A phenylalanine on a helix, flanked by leucines and within reach of an arginine, is the landmark of this site on a BON domain-containing protein from the Terrabacteria group. Our binder is an antibody Fv.

Target: MPNPRRLYTIRIAGRLGATALSAFPSMACELRGSETVLTGRLEDRSALFGVLAQIEALDLDLVELRCVGSRARSPESGHDHSPDCG

Starting design: VH: EVKLEESGGGLVQPGGSMKLSCVASGFELFFFATNWVRQSPEKGLDWVAEIGPPQKGGVTHYAESVKGRFTISRDDSKNSVYLQMNNLRPEDTGIYYCTPALFRFFYWGQGTLVTVSA VL: DVVMTQTPLSLPVSLGDQASISCRSSQSLLSNRGKNRLHWFLQKPGQSPKLLIYKASKRTSGVPERFSGSGSGTDFTLKISRVEAEDLGVYFCSQTLEKPYTFGGGTKLEIK

Numbering runs sequentially along each chain, following no antibody scheme. Binder residues are marked VH or VL, and unmarked residues are the target's. Every structure and binding effect here comes from calculation, not experiment.

The landmark is Phe49. In the starting design, our first incumbent, VH loops cover it along with Leu48 and Leu52, while basic VL side chains meet Asp59 and Asp61.

Q: VH Gly26, in CDR-H1, has no lasting contact with the target. What does VH Gly26Leu do?

A: It is predicted to be neutral, and the incumbent stays. The leucine finds no steady partner either, so its added hydrophobic surface probably goes unused.

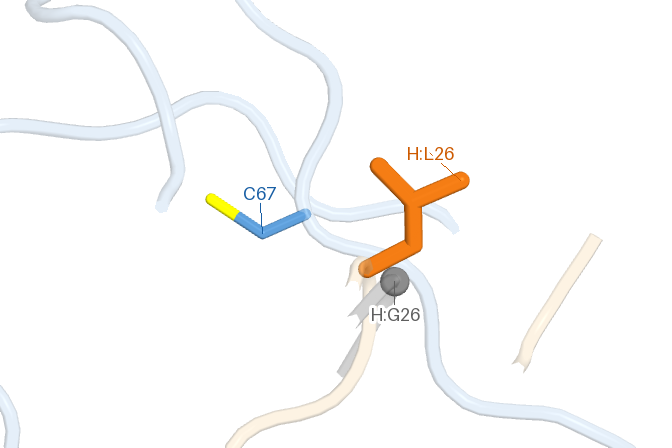
VH Gly26Leu near Cys67, with the old binder overlaid on the new pose: old side chain gray, new one orange, target residues blue. Here and below, any dashes link polar atoms that lie close in one sampled model; the discussion ignores those that don't recur across predictions.

Q: VH Phe31 lies against Arg45, Leu48, Phe49 and Leu52, VH Phe105 in CDR-H3 grazes Leu62, and VL Lys58 in CDR-L2 pairs with Asp61. How do VH Phe31Ile, VH Phe105Ile and VL Lys58Arg fare together?

A: This mutant ranks better and becomes the incumbent. The binder shifts: VH Ile31 trades Arg45 for Leu65, VH Ile105 lies along Leu62, Val63 and Glu64, and VL Arg58 forms salt bridges with Asp59 and Asp61. The smaller isoleucines may let the loops settle against the strand, though no single mutation can take the credit.

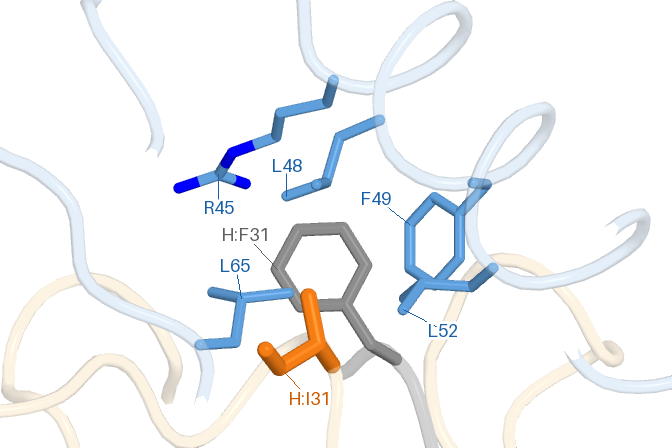
VH Phe31Ile among Arg45, Leu48, Phe49, Leu52 and Leu65.

Q: VH Phe103 in CDR-H3 now contacts Ile55, Glu56 and Leu62, framework VL Tyr54 brushes Asp61, and VL Arg58 holds Asp59 and Asp61. What follows from VH Phe103Tyr, VL Tyr54Thr and VL Arg58Lys?

A: The calculation strongly disfavors them and yields no reliable pose. A hydroxyl among hydrophobic neighbors could be costly, but there are no contacts to settle the cause.

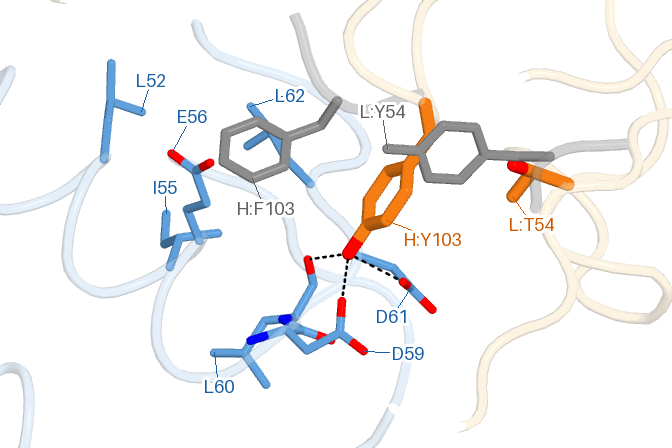
VH Phe103Tyr and VL Tyr54Thr, with Ile55, Glu56, Asp59, Asp61 and Leu62.

Q: VH Glu28, in CDR-H1, forms a salt bridge with Arg6. What should we expect of VH Glu28Pro?

A: Computed binding goes up, and the proline is kept. In a shifted pose it rests against Tyr8, Leu65 and Cys85, while VH Gly26 gains a backbone-to-backbone hydrogen bond with Cys67 and VH Val2 reaches Arg66. A compact, rigid ring plausibly seats the loop along the strand, outweighing salt bridges lost here and at Glu56 and Asp59.

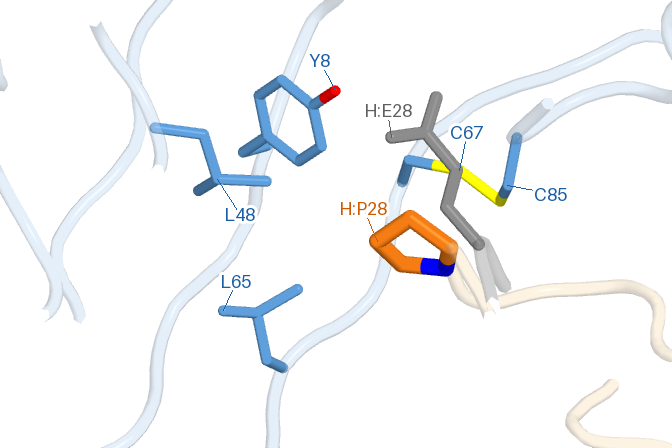
VH Glu28Pro beside Tyr8, Leu65, Cys67 and Cys85, with the old binder overlaid on the new pose.

Q: Next to that proline, VH Phe27 skims Leu65, Cys67 and Cys85, while VH Phe103 meets Leu52, Glu56 and Leu62. What about VH Phe27Leu, VH Pro28Ala and VH Phe103Ile?

A: The mutant is predicted to bind much more weakly. The binder moves, VH Leu27 and VH Ala28 make no steady contact, and the Cys67 hydrogen bond disappears, although VH Ile103 touches Ile55 and Leu62. Release of CDR-H1 from the strand probably contributes.

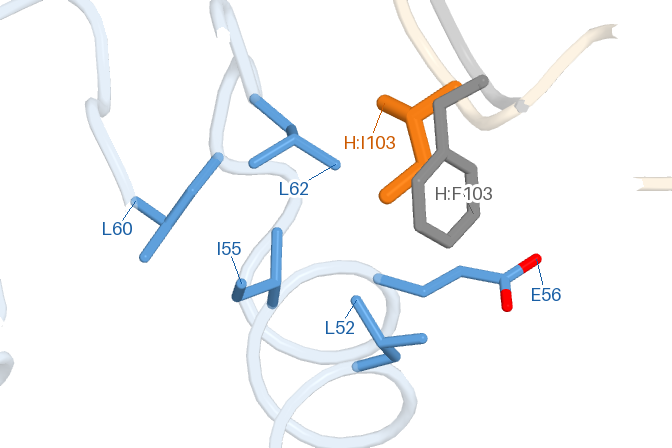
VH Phe103Ile with Leu52, Ile55, Glu56 and Leu62.

Q: In CDR-H2, VH Pro54 has no steady partner and VH Gln55 leans on Phe49. Where do VH Pro54Lys and VH Gln55Glu take us?

A: The pair is favored by the calculation and joins the incumbent. VH Lys54 remains unengaged and VH Glu55 still meets Phe49, so their own contacts offer no explanation. The effect may be indirect: VH Lys56 gains Phe49 and VH Pro28 gains Leu48 and Cys67, though VH Ile31 loses Leu65.

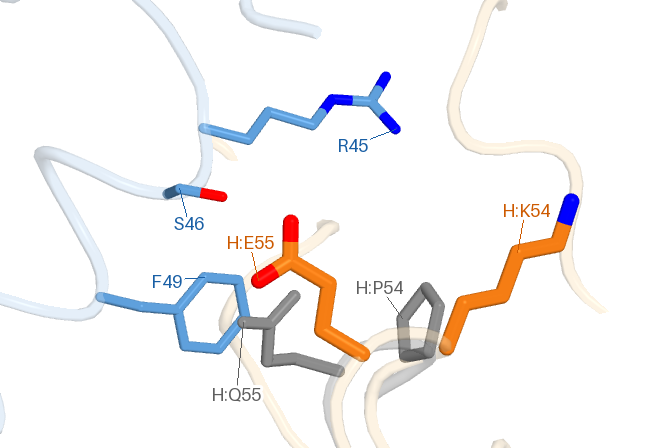
VH Gln55Glu and VH Pro54Lys, with Arg45, Ser46 and Phe49.

Q: VH Pro28 sits among Tyr8, Leu48, Leu65, Cys67 and Cys85, VH Ile31 covers Leu48, Phe49 and Leu52, and VH Phe32 just reaches Leu65. What happens with VH Pro28Ile, VH Ile31Trp and VH Phe32Trp?

A: Computed binding falls sharply, and no dependable pose emerges. Every replacement is larger, so crowding of CDR-H1 is a reasonable guess.

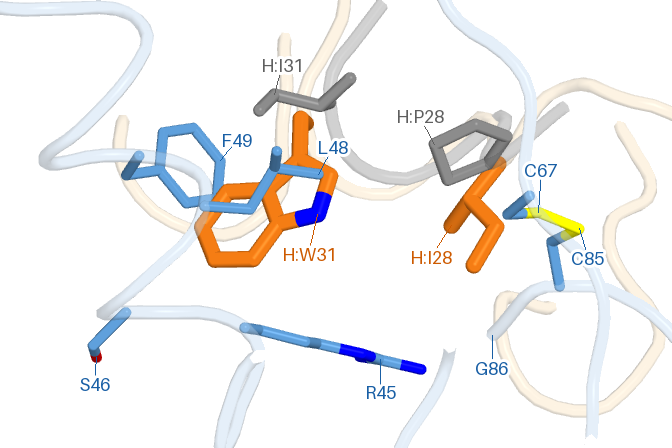
VH Ile31Trp and VH Pro28Ile overlaid on the earlier pose, near Arg45, Leu48, Phe49 and Cys67.

Q: VH Phe30, in CDR-H1, presses against Arg45, Leu48 and Phe49. How does VH Phe30Tyr compare?

A: It ranks far worse. The pose changes, the tyrosine has no stable contact, and VH Pro28 and VH Ile31 both lose Leu48. Only a hydroxyl has been added, which suggests that this spot lacks the room or the hydrogen-bond partner for it.

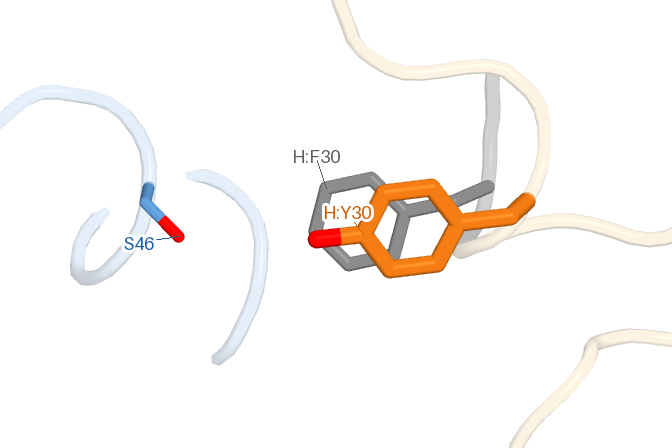
VH Phe30Tyr near Ser46, with the old binder overlaid on the new pose.

Q: VH Phe27 grazes the strand around Arg66, VH Phe30 meets Arg45, Leu48 and Phe49, and VH Phe103 contacts Leu52, Ile55, Glu56 and Leu62. What of VH Phe27Tyr, VH Phe30Met and VH Phe103Tyr?

A: Together they are predicted to be strongly deleterious, and the binder cannot be placed with confidence. Both mutants carrying VH Tyr103 end this way, but neither isolates it.

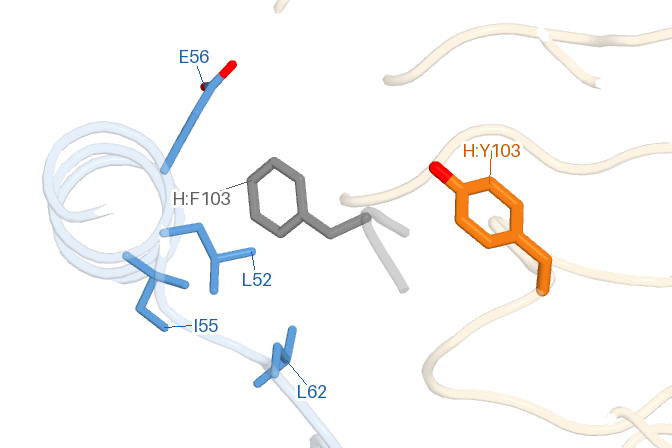
VH Phe103Tyr overlaid on the earlier pose, among Leu52, Ile55, Glu56 and Leu62.

Q: VL Ser61, in CDR-L2, hydrogen-bonds to Arg11 and touches Val63. What is the effect of VL Ser61Arg?

A: The ranking hardly moves, so the serine stays. The arginine keeps Val63 and forms salt bridges with Glu35 and Glu64, but its positive charge lies close to Arg11. Attraction may roughly cancel repulsion and the lost hydrogen bond.

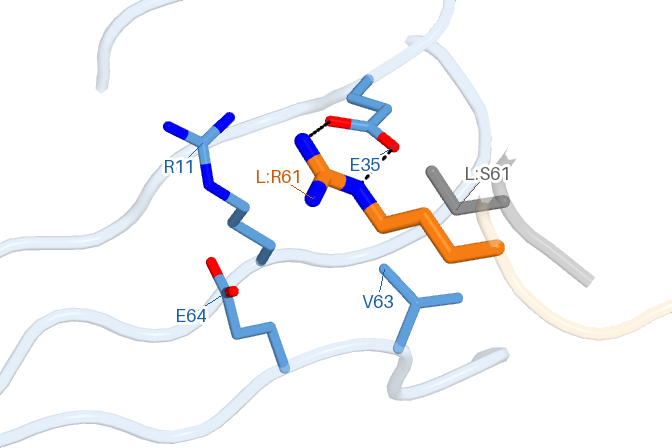
VL Ser61Arg with Arg11, Glu35, Val63 and Glu64.

Q: VH Glu55 touches Phe49, VH Phe103 sits among Leu52, Ile55, Glu56 and Leu62, and VH Tyr107 brushes Glu64 and Leu65. How do VH Glu55Ile, VH Phe103Ala and VH Tyr107His fare?

A: Much weaker binding is predicted. VH Ile55 retains Phe49, but VH Ala103 and VH His107 hold nothing steadily, and VH Leu102 loses Leu52. Alanine probably leaves empty the space that the ring filled, though the other mutations may contribute.

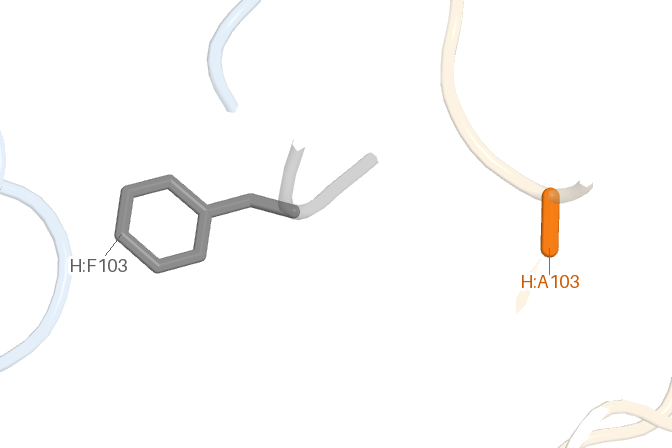
VH Phe103Ala, with the old binder overlaid on the new pose.

Q: Return to VH Phe30, against Arg45, Leu48 and Phe49. What does VH Phe30His do?

A: It is heavily disfavored by the calculation, with no trustworthy pose. Histidine is smaller than phenylalanine and tyrosine is larger, yet both are more polar. The likely lesson is that this position needs a nonpolar side chain, and an aromatic ring alone is insufficient.

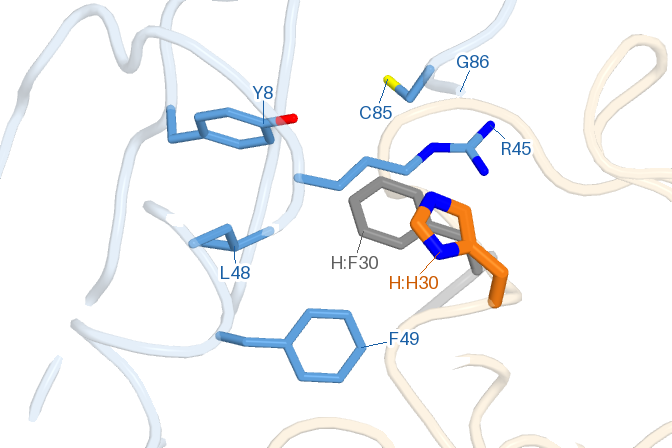
VH Phe30His overlaid on the earlier pose, near Tyr8, Arg45, Leu48 and Phe49.

Q: VH Phe27 skims the strand, VH Pro28 nestles by Tyr8, Leu65 and Cys67, and VH Arg104 in CDR-H3 pairs with Asp61. What comes of VH Phe27Leu, VH Pro28Glu and VH Arg104Lys?

A: Computed binding goes down. In a shifted pose VH Glu28 recovers its salt bridge with Arg6, but the Cys67 hydrogen bond is lost, and VH Leu27 and VH Lys104 lack steady partners. This fits the earlier preference for proline, without separating the mutations.

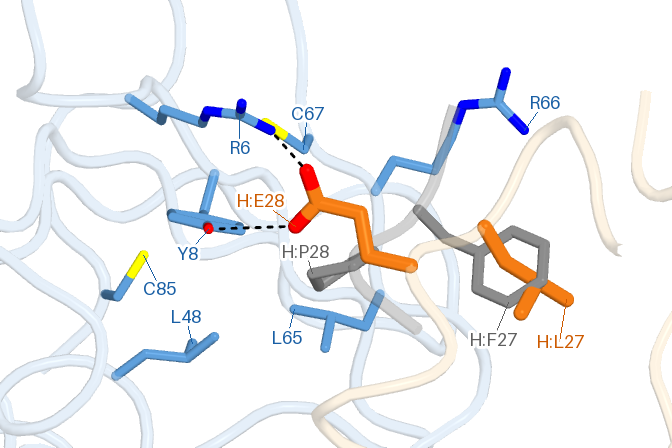
VH Pro28Glu and VH Phe27Leu, with Arg6, Tyr8, Leu65 and Cys67.

Q: VH Phe30 lies on the Phe49 helix, VH Arg104 holds Asp61, and VL Lys35 in CDR-L1 lightly meets Asp59. What about VH Phe30Asp, VH Arg104Tyr and VL Lys35Tyr?

A: This mutant ranks far worse, and its pose is unresolved. General chemistry offers two suspects: a carboxylate in a hydrophobic patch, and positive charges removed from beside the target's aspartates.

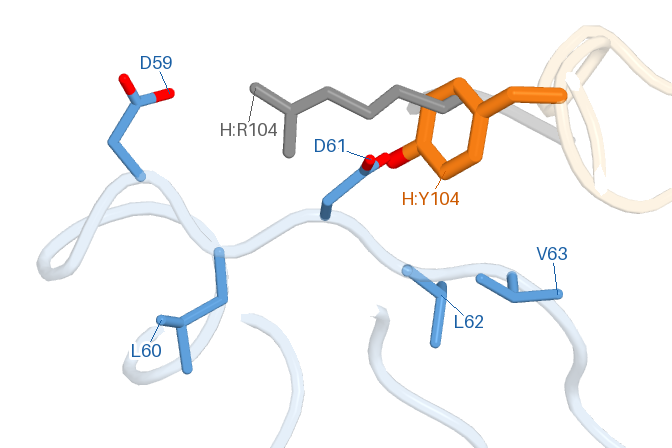
VH Arg104Tyr overlaid on the earlier pose, near Asp59, Asp61 and Leu62.

Q: VH Pro28 rests by Tyr8 and Cys67, and VH Pro53 in CDR-H2 touches Phe49. Where do VH Pro28Tyr and VH Pro53Lys land?

A: They are predicted to be highly deleterious. With no credible pose to inspect, we can only infer that larger, more flexible residues may disturb the fit of either loop.

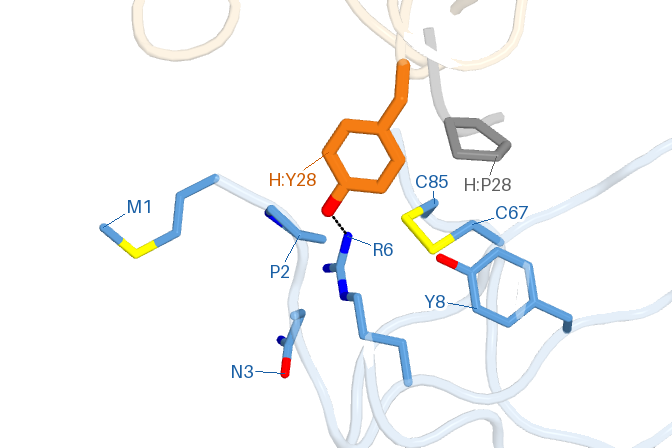
VH Pro28Tyr with Arg6, Tyr8, Cys67 and Cys85.

Q: VH Gly26 now hydrogen-bonds through its backbone to Cys67. What should we expect of VH Gly26Glu?

A: Computed binding is about unchanged, and the glycine stays. The glutamate preserves the backbone bond and adds a salt bridge with Arg66, while VH Pro28 loses Leu48 and Cys85. The lost packing may offset the new charge pair.

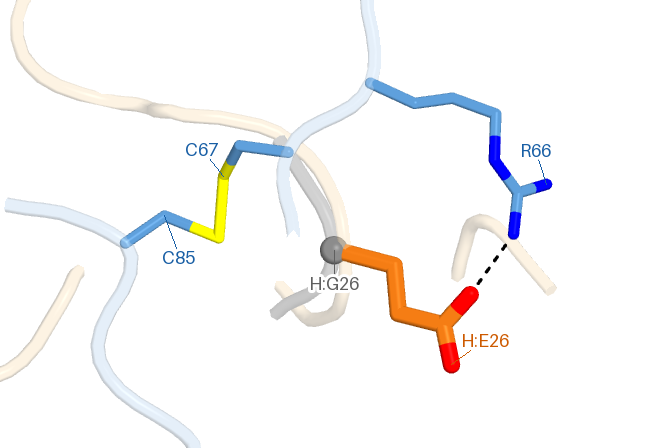
VH Gly26Glu beside Arg66, Cys67 and Cys85.

Q: VH Phe103 still contacts Leu52, Ile55, Glu56 and Leu62. How does VH Phe103Met compare?

A: It is predicted to bind more tightly and becomes the incumbent. Methionine touches the same residues, and VH Pro28 loses Cys85, so the contacts do not explain the gain. A long, flexible, nonpolar chain may fit here better than a rigid ring, branched isoleucine or short alanine.

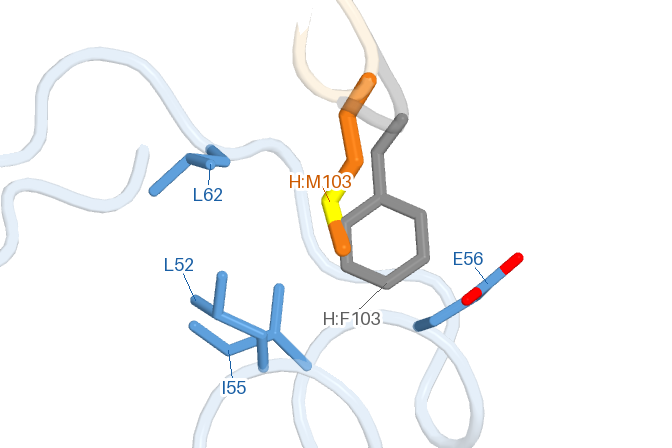
VH Phe103Met among Leu52, Ile55, Glu56 and Leu62.

That mutant is the best overall, carrying VH Glu28Pro, Phe31Ile, Pro54Lys, Gln55Glu, Phe103Met and Phe105Ile, together with VL Lys58Arg. It ranks far better than the start, and its interface is predicted with moderate confidence.

Final design: VH: EVKLEESGGGLVQPGGSMKLSCVASGFPLFIFATNWVRQSPEKGLDWVAEIGPKEKGGVTHYAESVKGRFTISRDDSKNSVYLQMNNLRPEDTGIYYCTPALMRIFYWGQGTLVTVSA VL: DVVMTQTPLSLPVSLGDQASISCRSSQSLLSNRGKNRLHWFLQKPGQSPKLLIYKASRRTSGVPERFSGSGSGTDFTLKISRVEAEDLGVYFCSQTLEKPYTFGGGTKLEIK

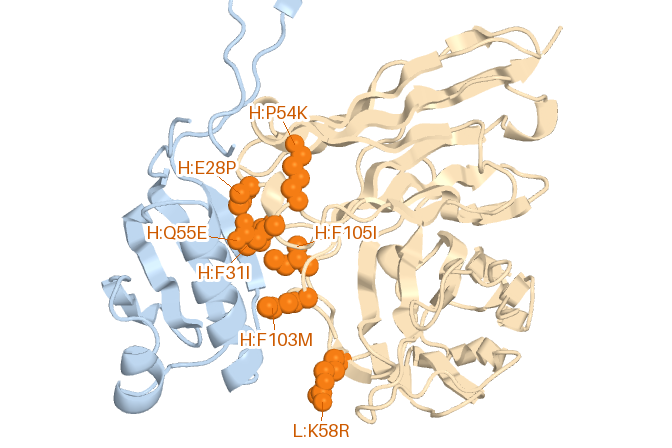
The whole final complex, with the target pale blue, the binder pale orange and side chains that differ from the start as orange spheres.

What, then, does this target want? The predictions favor closely fitted nonpolar side chains from CDR-H1 and CDR-H3. VH Phe30 and VH Ile31 cover the helix around Leu48 and Phe49, with CDR-H2 also meeting Phe49. Compact VH Pro28 sits by Tyr8 and Leu65, alongside the backbone bond from VH Gly26 to Cys67. Flexible VH Met103 lies among Leu52, Ile55 and Leu62, flanked by aliphatic VH Leu102 and VH Ile105, while VH Arg104 supplies a positive charge for Asp61.

The predictions argue against polar rings at VH position 30. Less certainly, because the mutations come in combinations, they also disfavor replacing VH Pro28, crowding CDR-H1 with tryptophans, removing VH Arg104, or putting alanine, isoleucine or tyrosine at VH position 103. Extra salt bridges at the rim, when tested alone, bring no computed gain.